The target is a (2Fe-2S) ferredoxin domain-containing protein from Salisediminibacterium.

Target sequence: MSSRNIEQLNHHLLVCQGKNCRKAGAKSLYKALNKELDSRGLKKQVQTTKTKCLEQCKDKCVVIDYPEGTWYRKRSADDTEEMIDAILEKHPPEDPSLVSHVLNDDGFKKKKKKR

Starting antibody Fv, numbered sequentially along each chain: VH: QVQLKQSGAELVRPGASVKLSCKASGYTFTDADMNWLKKRPGQGLEWIARIETDDDQIYYNENFKDKATLTAEKSSSNVYMQLSSLTSEDSAVYFCARTYFDEDSDDDDAMDVWGTGTTVTVSS VL: DIVMTQSQKFMSTSGGDRVSITCKTSQNKVFDIAWFQQKPGQSPKLLIYSNSKRHTGVSDRFTGSGSGTEFIFTISYAQSEDLADYFCHQNIYRPQTFGAGTKLELK

Here is the predicted structure of the unmutated complex.
């Protein structure tokens, strides 16, 4: 039995595996995320964790990136490469159709369209 | 027991529209999603779209988004696909197929039951 | 789009032999595929899903294997009822895509 070296960890991704998300492709999304992280050699730097329902069914499928606190919405296996790129660059997409909320000093706030 | 019955063959003129139906029986209609697929002779199957029968969310193949429109009627356990602006390239056999959701498994869902197919012939 | 390539369009069997059908994917990111059988005038039938899992009621003569970009469907003892088209399928990335099929024929 081995433990993860937490000091190497840069990101912790929570991947919703609630029933509605799994019906919408979250099973494949979780597997695709892990396969891509493995192919990039990032399994030690980025942890993925399955969650139960995150009660955001309108946004199925949901992935949350910590410590940034970015709530990605409507993610599928197709979005894996783009999402990992965004996570590694620490620049969440500006489009609120891709990100529902971000964490700032005041808590989790809705992502708003740029003018 | 689980069955998908498709509507009969269609002979249509270019430029017309046609609406195909797929009636589900032997299971709870909202427990599985429905796919539509196109098969032309000498070619592989093409996935057209999938409709989630519980909330009517639709995922289209980009190549068919201006060609096909899916709807579902829960009260009759029917899924419909309308094909518009028909050309000879739309002549094909069209299948519906359900995607079974296995909530006890992490495996990908599979199209485990297929309809009988509907032949559409677009006359020149 | 993920291209699923079945390089052999036809395969022949004398009956009782082992038949293997290959499906190659265009990108090394497809990790699960399904295999379907279609006989003339019939609907496709699911045989294998998740690479190697047999659908309920499917004979254990049918097996699936492979990884990376190459997946293999095997019939251990081909019988006359196995004469059909066989297609591979991926449902991970949109659009879902199929191989063009391999027709198993009697020699």
């Amino acid at each position: 039995m081995s433990s993860r070296n937490i000091e190497q960890l840069n990101h912790h991704l929570l991947v919703c595996q609630g029933k509605n998300c799994r019906k919408a492709g979250a099973k494949s999304l979780y597997k695709a995320l892990n396969k891509e992280l493995d192919s990039r050699g990032l399994k030690k730097q980025v942890q993925t964790t399955k969650t139960k329902c995150l009660e955001q069914c309108k946004d199925k499928c949901v992935v949350i990136d910590y410590p940034e606190g970015t709530w990605y919405r409507k993610r599928s296996a197709d979005d894996t490469e783009e999402m990992i790129d965004a996570i590694l660059e620490k620049h969440p997409p500006e489009d609120p159709s891709l990100v529902s909320h971000v964490l700032n000093d005041d808590g989790f706030k809705k992502k708003k369209k740029k003018r | 027991q689980v069955q998908l019955k498709q509507s009969g063959a269609e002979l249509v003129r270019p430029g017309a529209s046609v609406k195909l139906s797929c009636k589900a029986s032997g299971y709870t209609f909202t427990d599985a999603d429905m796919n539509w697929l196109k098969k032309r002779p000498g070619q592989g199957l093409e996935w057209i779209a999938r409709i989630e029968t519980d909330d009517d969310q639709i995922y289209y193949n980009e190549n068919f988004k201006d060609k096909a429109t899916l709807t579902a009627e829960k009260s009759s356990s029917n899924v419909y696909m309308q094909l518009s602006s028909l050309t000879s390239e739309d002549s094909a056999v069209y299948f519906c197929a359900r995607t079974y959701f296995d909530e006890d498994s992490d495996d990908d869902d599979a199209m485990d039951v297929w309809g009988t197919g509907t032949t559409v012939t677009v006359s020149s | 789009d993920i291209v699923m390539t079945q390089s052999q369009k036809f395969m022949s069997t004398s009956g009782g032999d082992r038949v293997s059908i290959t499906c190659k994917t265009s990108q090394n990111k497809v990790f699960d595929i399904a295999w379907f059988q279609q006989k003339p005038g019939q609907s496709p039938k699911l045989l294998i899903y998740s690479n190697s899992k047999r659908h309920t009621g499917v004979s254990d003569r049918f097996t699936g294997s492979g990884s990376g970009t190459e997946f293999i469907f095997t019939i251990s003892y081909a019988q006359s009822e196995d004469l059909a088209d066989y297609f591979c399928h991926q449902n991970i990335y949109r659009p879902q895509t199929f191989g063009a099929g391999t027709k198993l024929e009697l020699k």

All structures and binding changes described here are computational predictions, not measurements.

The first trial introduces VH D109E, and due to this mutation the predicted interaction is undermined. In CDR-H3, D109 forms a salt bridge with target K27. Glutamate keeps the bridge and adds packing against the lysine, while VH R50 gains a hydrogen bond to the backbone of target K23. These contacts do not explain the decline. The starting sequence remains the working design, the best so far, on which the next mutation is made.

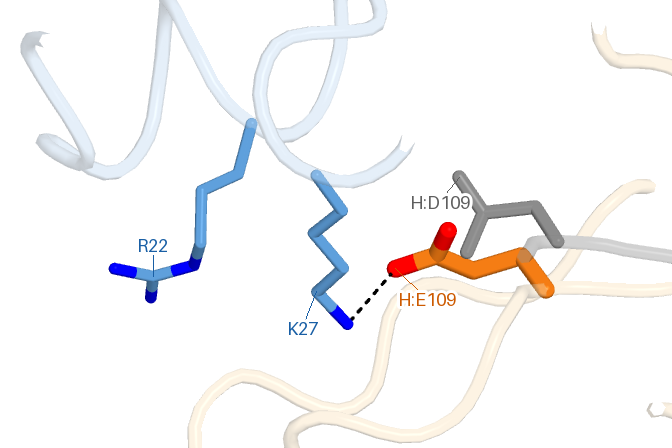
VH D109E beside target R22 and K27, with the old side chain in gray, the new one in orange and target residues in blue. Here and below, any dashes link polar atoms that lie close in one sampled model; the text goes by what most predictions agree on, which may be fewer bonds.

In terms of predicted binding, VH F101L together with VL Y93F makes the antibody far inferior to the working design. F101, in CDR-H3, lies against target K19, R22, K23 and K27, whose long aliphatic stems can accommodate an aromatic ring. Y93, in CDR-L3, rests on target A77 and D78. The variant cannot be placed reliably on the target, and the loss of the ring cannot be separated from that of the hydroxyl.

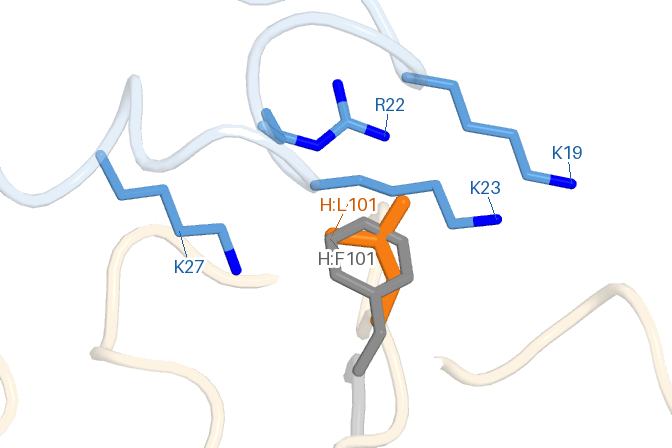
VH F101L with target K19, R22, K23 and K27.

Given VL Y93P, the model expects greatly diminished binding. The tyrosine's packing on target A77 and D78 gives way to an uncertain binding geometry. Proline offers little reach and constrains the backbone, so it plausibly cannot replace the broad face of the ring.

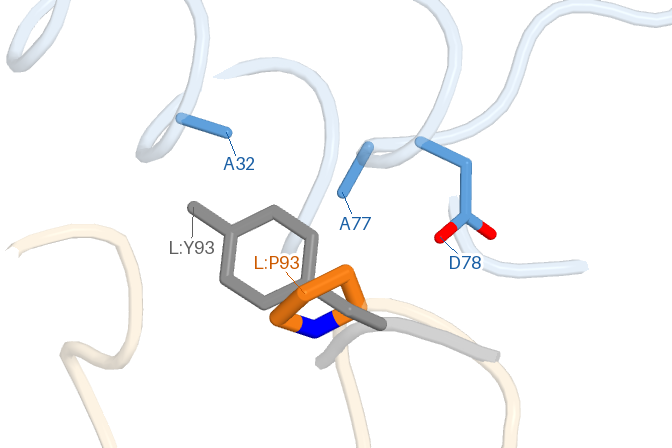
VL Y93P laid onto the earlier design's pose, with target A32, A77 and D78.

Variant VH E52L shows a gain in predicted affinity. This CDR-H2 glutamate forms a salt bridge with K60 in a target loop, whereas leucine only grazes K23 and K60. Elsewhere, VH R50 and VL R94 gain hydrogen bonds to the target backbone at K23 and A24, respectively. Burying a carboxylate costs hydration, and the bridge may not repay that cost, particularly as VH D55 also pairs with K60 in the starting complex. E52L enters the working design.

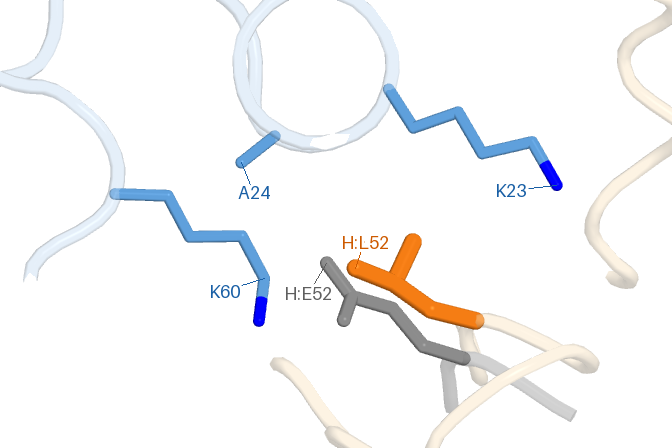
VH E52L with target K23, A24 and K60.

What VL K29E and VL R94G jointly produce in the model is much weaker binding. K29, in CDR-L1, is by now only marginally in touch with target K35 and E81. R94, in CDR-L3, hydrogen-bonds to the backbone of target A24 and, through its own backbone, to D78. No dependable complex emerges for the variant. Repulsion from E81 or a looser loop around glycine could each contribute.

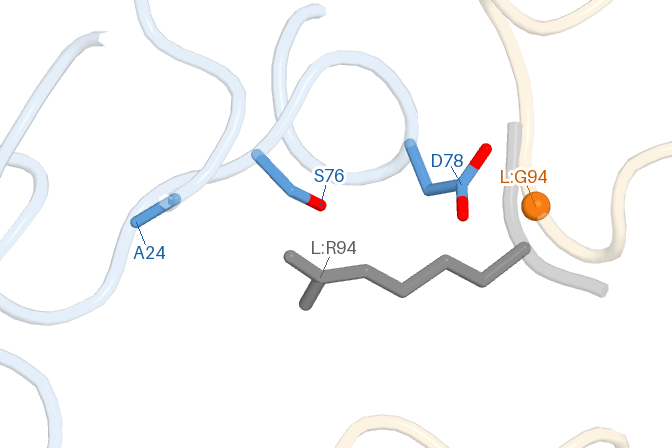
VL R94G with target A24, S76 and D78.

VL I92N is expected to weaken binding. The CDR-L3 isoleucine sits lightly against target S28 and A77, and asparagine makes a hydrogen bond to S28. VH Y59 gains packing on target A24, but the backbone bond from VH D102 to target K27 disappears. A new hydrogen bond must compete with water, and this one may not compensate for losing a nonpolar side chain.

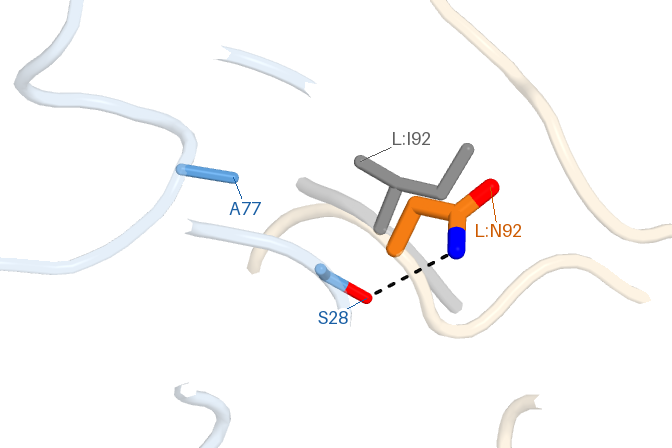
VL I92N with target S28 and A77.

Due to VL I92F, the modelled interaction is severely undermined. The light contact with target S28 and A77 is replaced by no well-defined pose. Hydrophobicity alone appears insufficient here, perhaps because a rigid ring does not fit the space that isoleucine occupies.

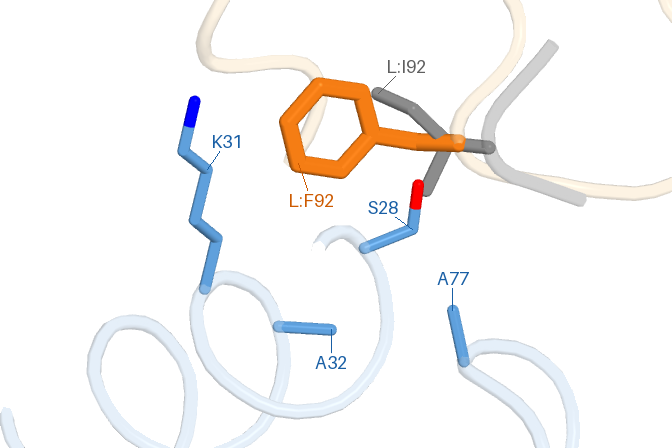
VL I92F with target S28, K31, A32 and A77.

Where binding to the target is concerned, VH D33N with VH A110P presumably makes the antibody superior to the working design. D33, in CDR-H1, only brushes target K23, while asparagine hydrogen-bonds to its backbone. An amide can donate a hydrogen bond to a carbonyl, which a carboxylate cannot. Position 110 makes no persistent target contact as either residue, though proline may stiffen CDR-H3.

Nearby, VH D54 gains packing on target K23, VH Q57 a hydrogen bond to K60, and VL F31 packing on S28, while the bonds from VH R50 and VL R94 to the target backbone lapse. Neither mutation can be credited alone, and both are carried forward.

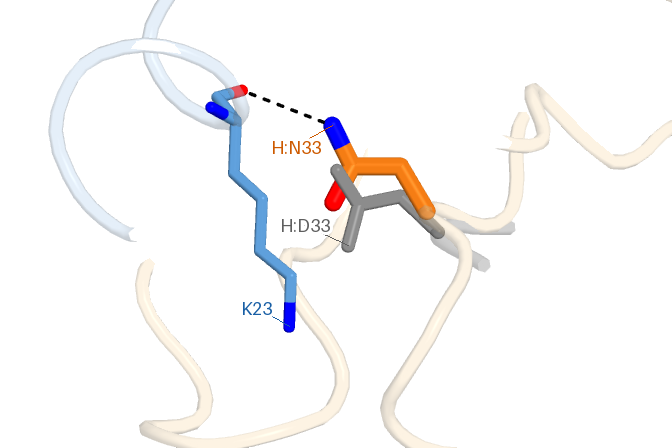
VH D33N with target K23.

Given VL I92N on this updated background, the model again expects diminished binding. Asparagine once more bonds to target S28, but VH D54 and D109 lose packing on target K23 and K27, and VH Q57 loses its bond to K60. The same outcome with different accompanying losses suggests that isoleucine helps seat the wider interface.

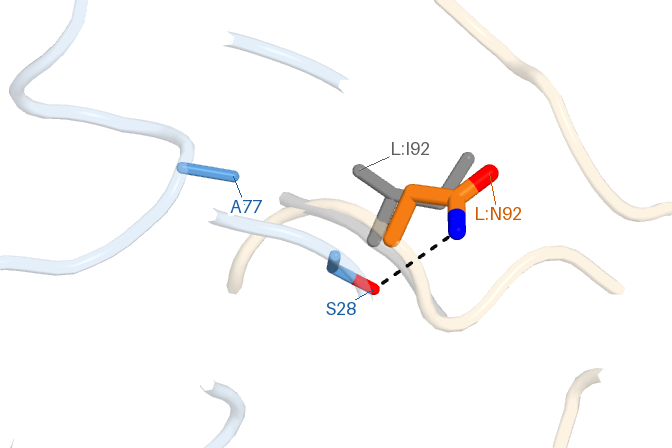
VL I92N in the updated design, with target S28 and A77.

Variant VH D102E has about the same predicted affinity as the working design. The CDR-H3 aspartate bonds to target K27 through its backbone, whereas glutamate is only loosely associated with R22 and K27. VH L52 gains packing on target K60 as VH D54 loses it on K23. Side-chain length seems to matter little, and D102 stays.

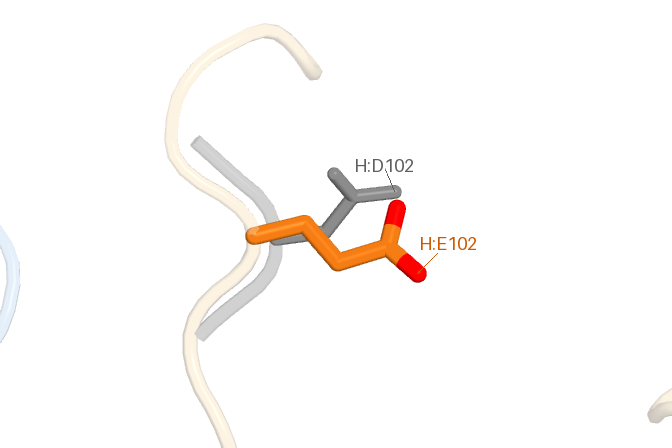
VH D102E, with no target residue close enough to be drawn.

What VL D32E produces is essentially unaltered binding in the prediction. Either acid at this CDR-L1 position forms a salt bridge with target K31, whose flexible side chain can presumably adjust. Packing of VH D109 on target K27 and of VL F31 on S28 is lost without evident penalty. The aspartate is retained.

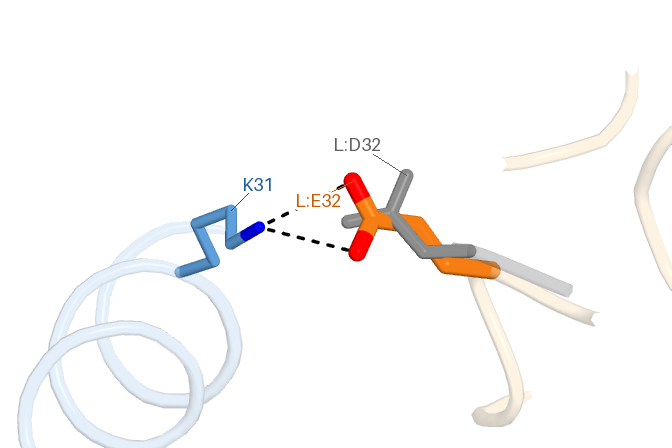
VL D32E with target K31.

VL R94V is expected to leave binding much as it is. Arginine now hydrogen-bonds to target S76 and engages D78 through both a salt bridge and its own backbone. Valine keeps only the backbone bond, while VH E103 gains packing on target R22 and VL N28 a hydrogen bond to K35. The charge thus appears dispensable, and the backbone may matter more. R94 remains in the working design.

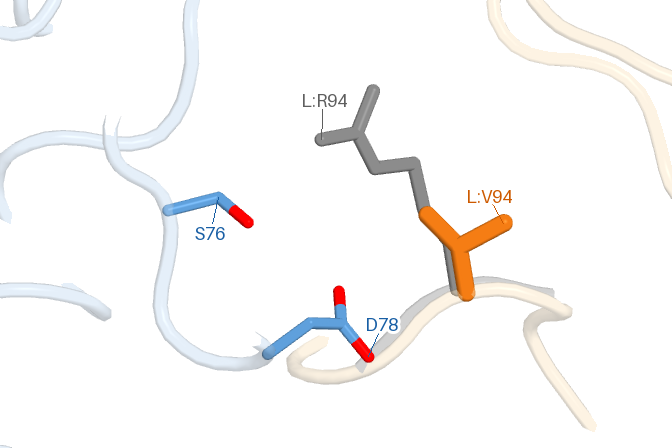
VL R94V with target S76 and D78.

Due to VL Y93V, the predicted interaction is strongly undermined. Without tyrosine lying on target A77 and D78, the complex has no trustworthy arrangement. Valine lacks proline's backbone ring yet fares similarly, which points to the missing tyrosine side chain as the common cause.

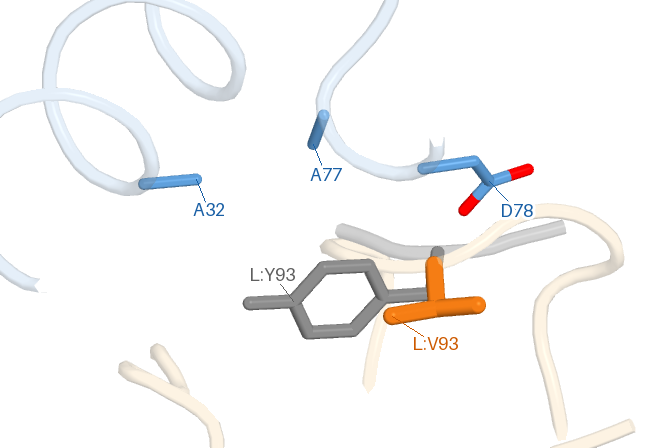
VL Y93V with target A32, A77 and D78.

In terms of computed binding, VH D102Y puts the antibody on par with the working design. As with glutamate, the backbone bond to target K27 gives way to glancing contact with R22 and K27. Tolerance of both an acid and an aromatic suggests a side chain facing mostly solvent. The mutation is not kept.

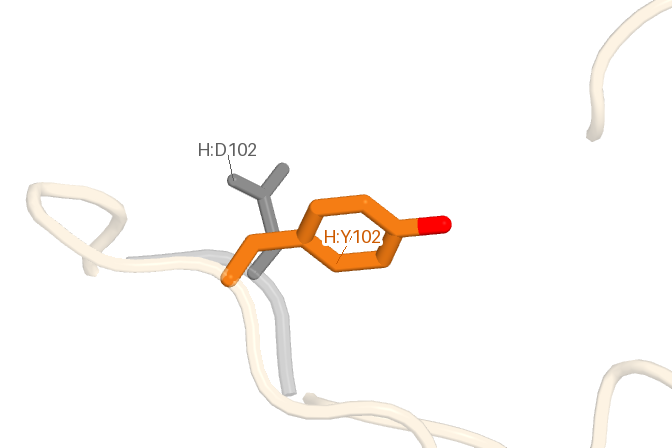
VH D102Y, with no target residue near enough to be shown.

Given VH D108V, the model expects improved binding. In the starting complex this CDR-H3 aspartate has a hydrogen bond to target S28 and a salt bridge with K31, but in the working design it merely skims them, as does valine. VH F101 regains packing on target K19 and K27, while VH D31 loses a salt bridge with K19 and VH L52 and D54 lose packing on K23. Removing an underused charge from a crowded acidic loop may ease repulsion and let F101 settle. D108V is carried forward.

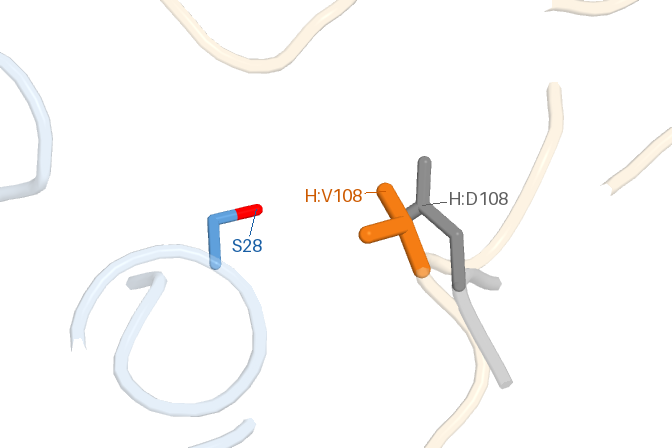
VH D108V with target S28.

Variant VL I92D shows a large loss of predicted affinity. Aspartate both bonds to and packs against target S28, which isoleucine scarcely meets. Salt bridges form from VH D31 to target K19 and from VL D32 to K31, and VH L52 packs on K60. However, VH F101 loses packing on target K27, VL F31 loses it on S28, and VL R94 loses its bridge to D78. As with asparagine, polarity here seems to unsettle other contacts, and the charge may add a desolvation cost.

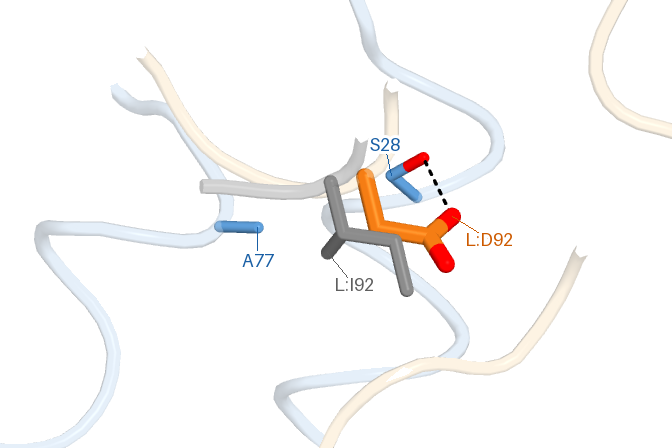
VL I92D with target S28 and A77.

What VH D31E and VH S105P together produce is much weaker predicted binding. In CDR-H1, glutamate turns a faint contact into a salt bridge with target K19. In CDR-H3, proline loses the backbone bond of S105 to target K27 and only skirts K27 and K50. VH D104 picks up a backbone bond to K27, VH L52 packs on K23, and VH E103 trades its backbone bond to R22 for a salt bridge. VH F101, meanwhile, comes away from target K19 and K27. Distortion of the loop by proline is plausible, but the two mutations are not tested separately.

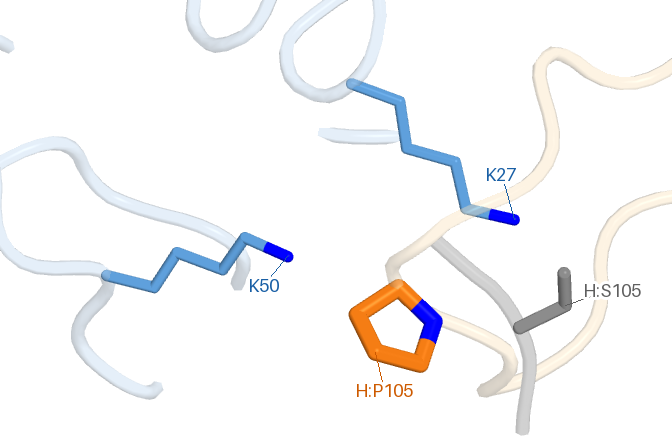
VH S105P, with the old binder laid onto the new pose beside target K27 and K50.

The best design overall carries VH D33N, E52L, D108V and A110P, with VL unchanged. It has a confidently modelled interface and is predicted to bind far better than the start.

Final sequence: VH: QVQLKQSGAELVRPGASVKLSCKASGYTFTDANMNWLKKRPGQGLEWIARILTDDDQIYYNENFKDKATLTAEKSSSNVYMQLSSLTSEDSAVYFCARTYFDEDSDDVDPMDVWGTGTTVTVSS VL: DIVMTQSQKFMSTSGGDRVSITCKTSQNKVFDIAWFQQKPGQSPKLLIYSNSKRHTGVSDRFTGSGSGTEFIFTISYAQSEDLADYFCHQNIYRPQTFGAGTKLELK

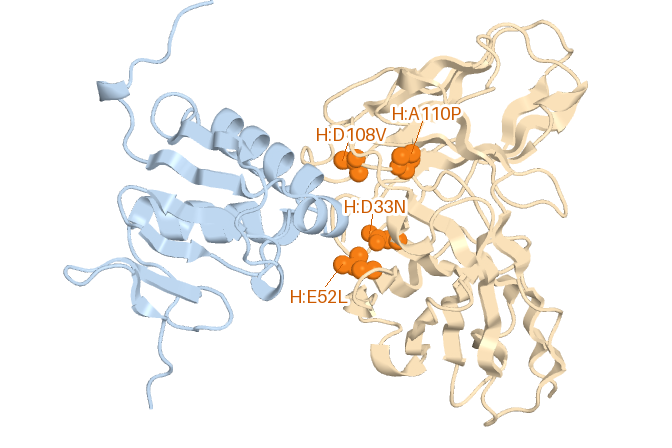
The whole final complex, with the target in pale blue, the antibody in pale orange and side chains that differ from the start as orange spheres.

On this lysine-rich, largely helical site, the predictions favor well-placed acids around aromatic packing. VH D54, D55, D106 and D109 pair with target K23, K60, K50 and K27, respectively, and aspartate is preferred to glutamate at VH 109. The CDR-H3 backbone grips target R22, K27 and K31. VH F101 covers the stems of target K19, R22, K23 and K27, VL F31 lies along the helix from S28 to K35, and VL Y93 rests on A77.

More negative charge is not always favored. Nonpolar side chains are preferred to the original acids at VH 52 and 108, as is VH N33 in combination with P110. VH 102 and VL 94 tolerate quite different side chains, and VL 32 accepts either acid. The predictions argue against small replacements for VL Y93, against polar, charged or aromatic replacements for VL I92, and, more tentatively, against changes that disturb VH F101 or the backbone bonds of CDR-H3.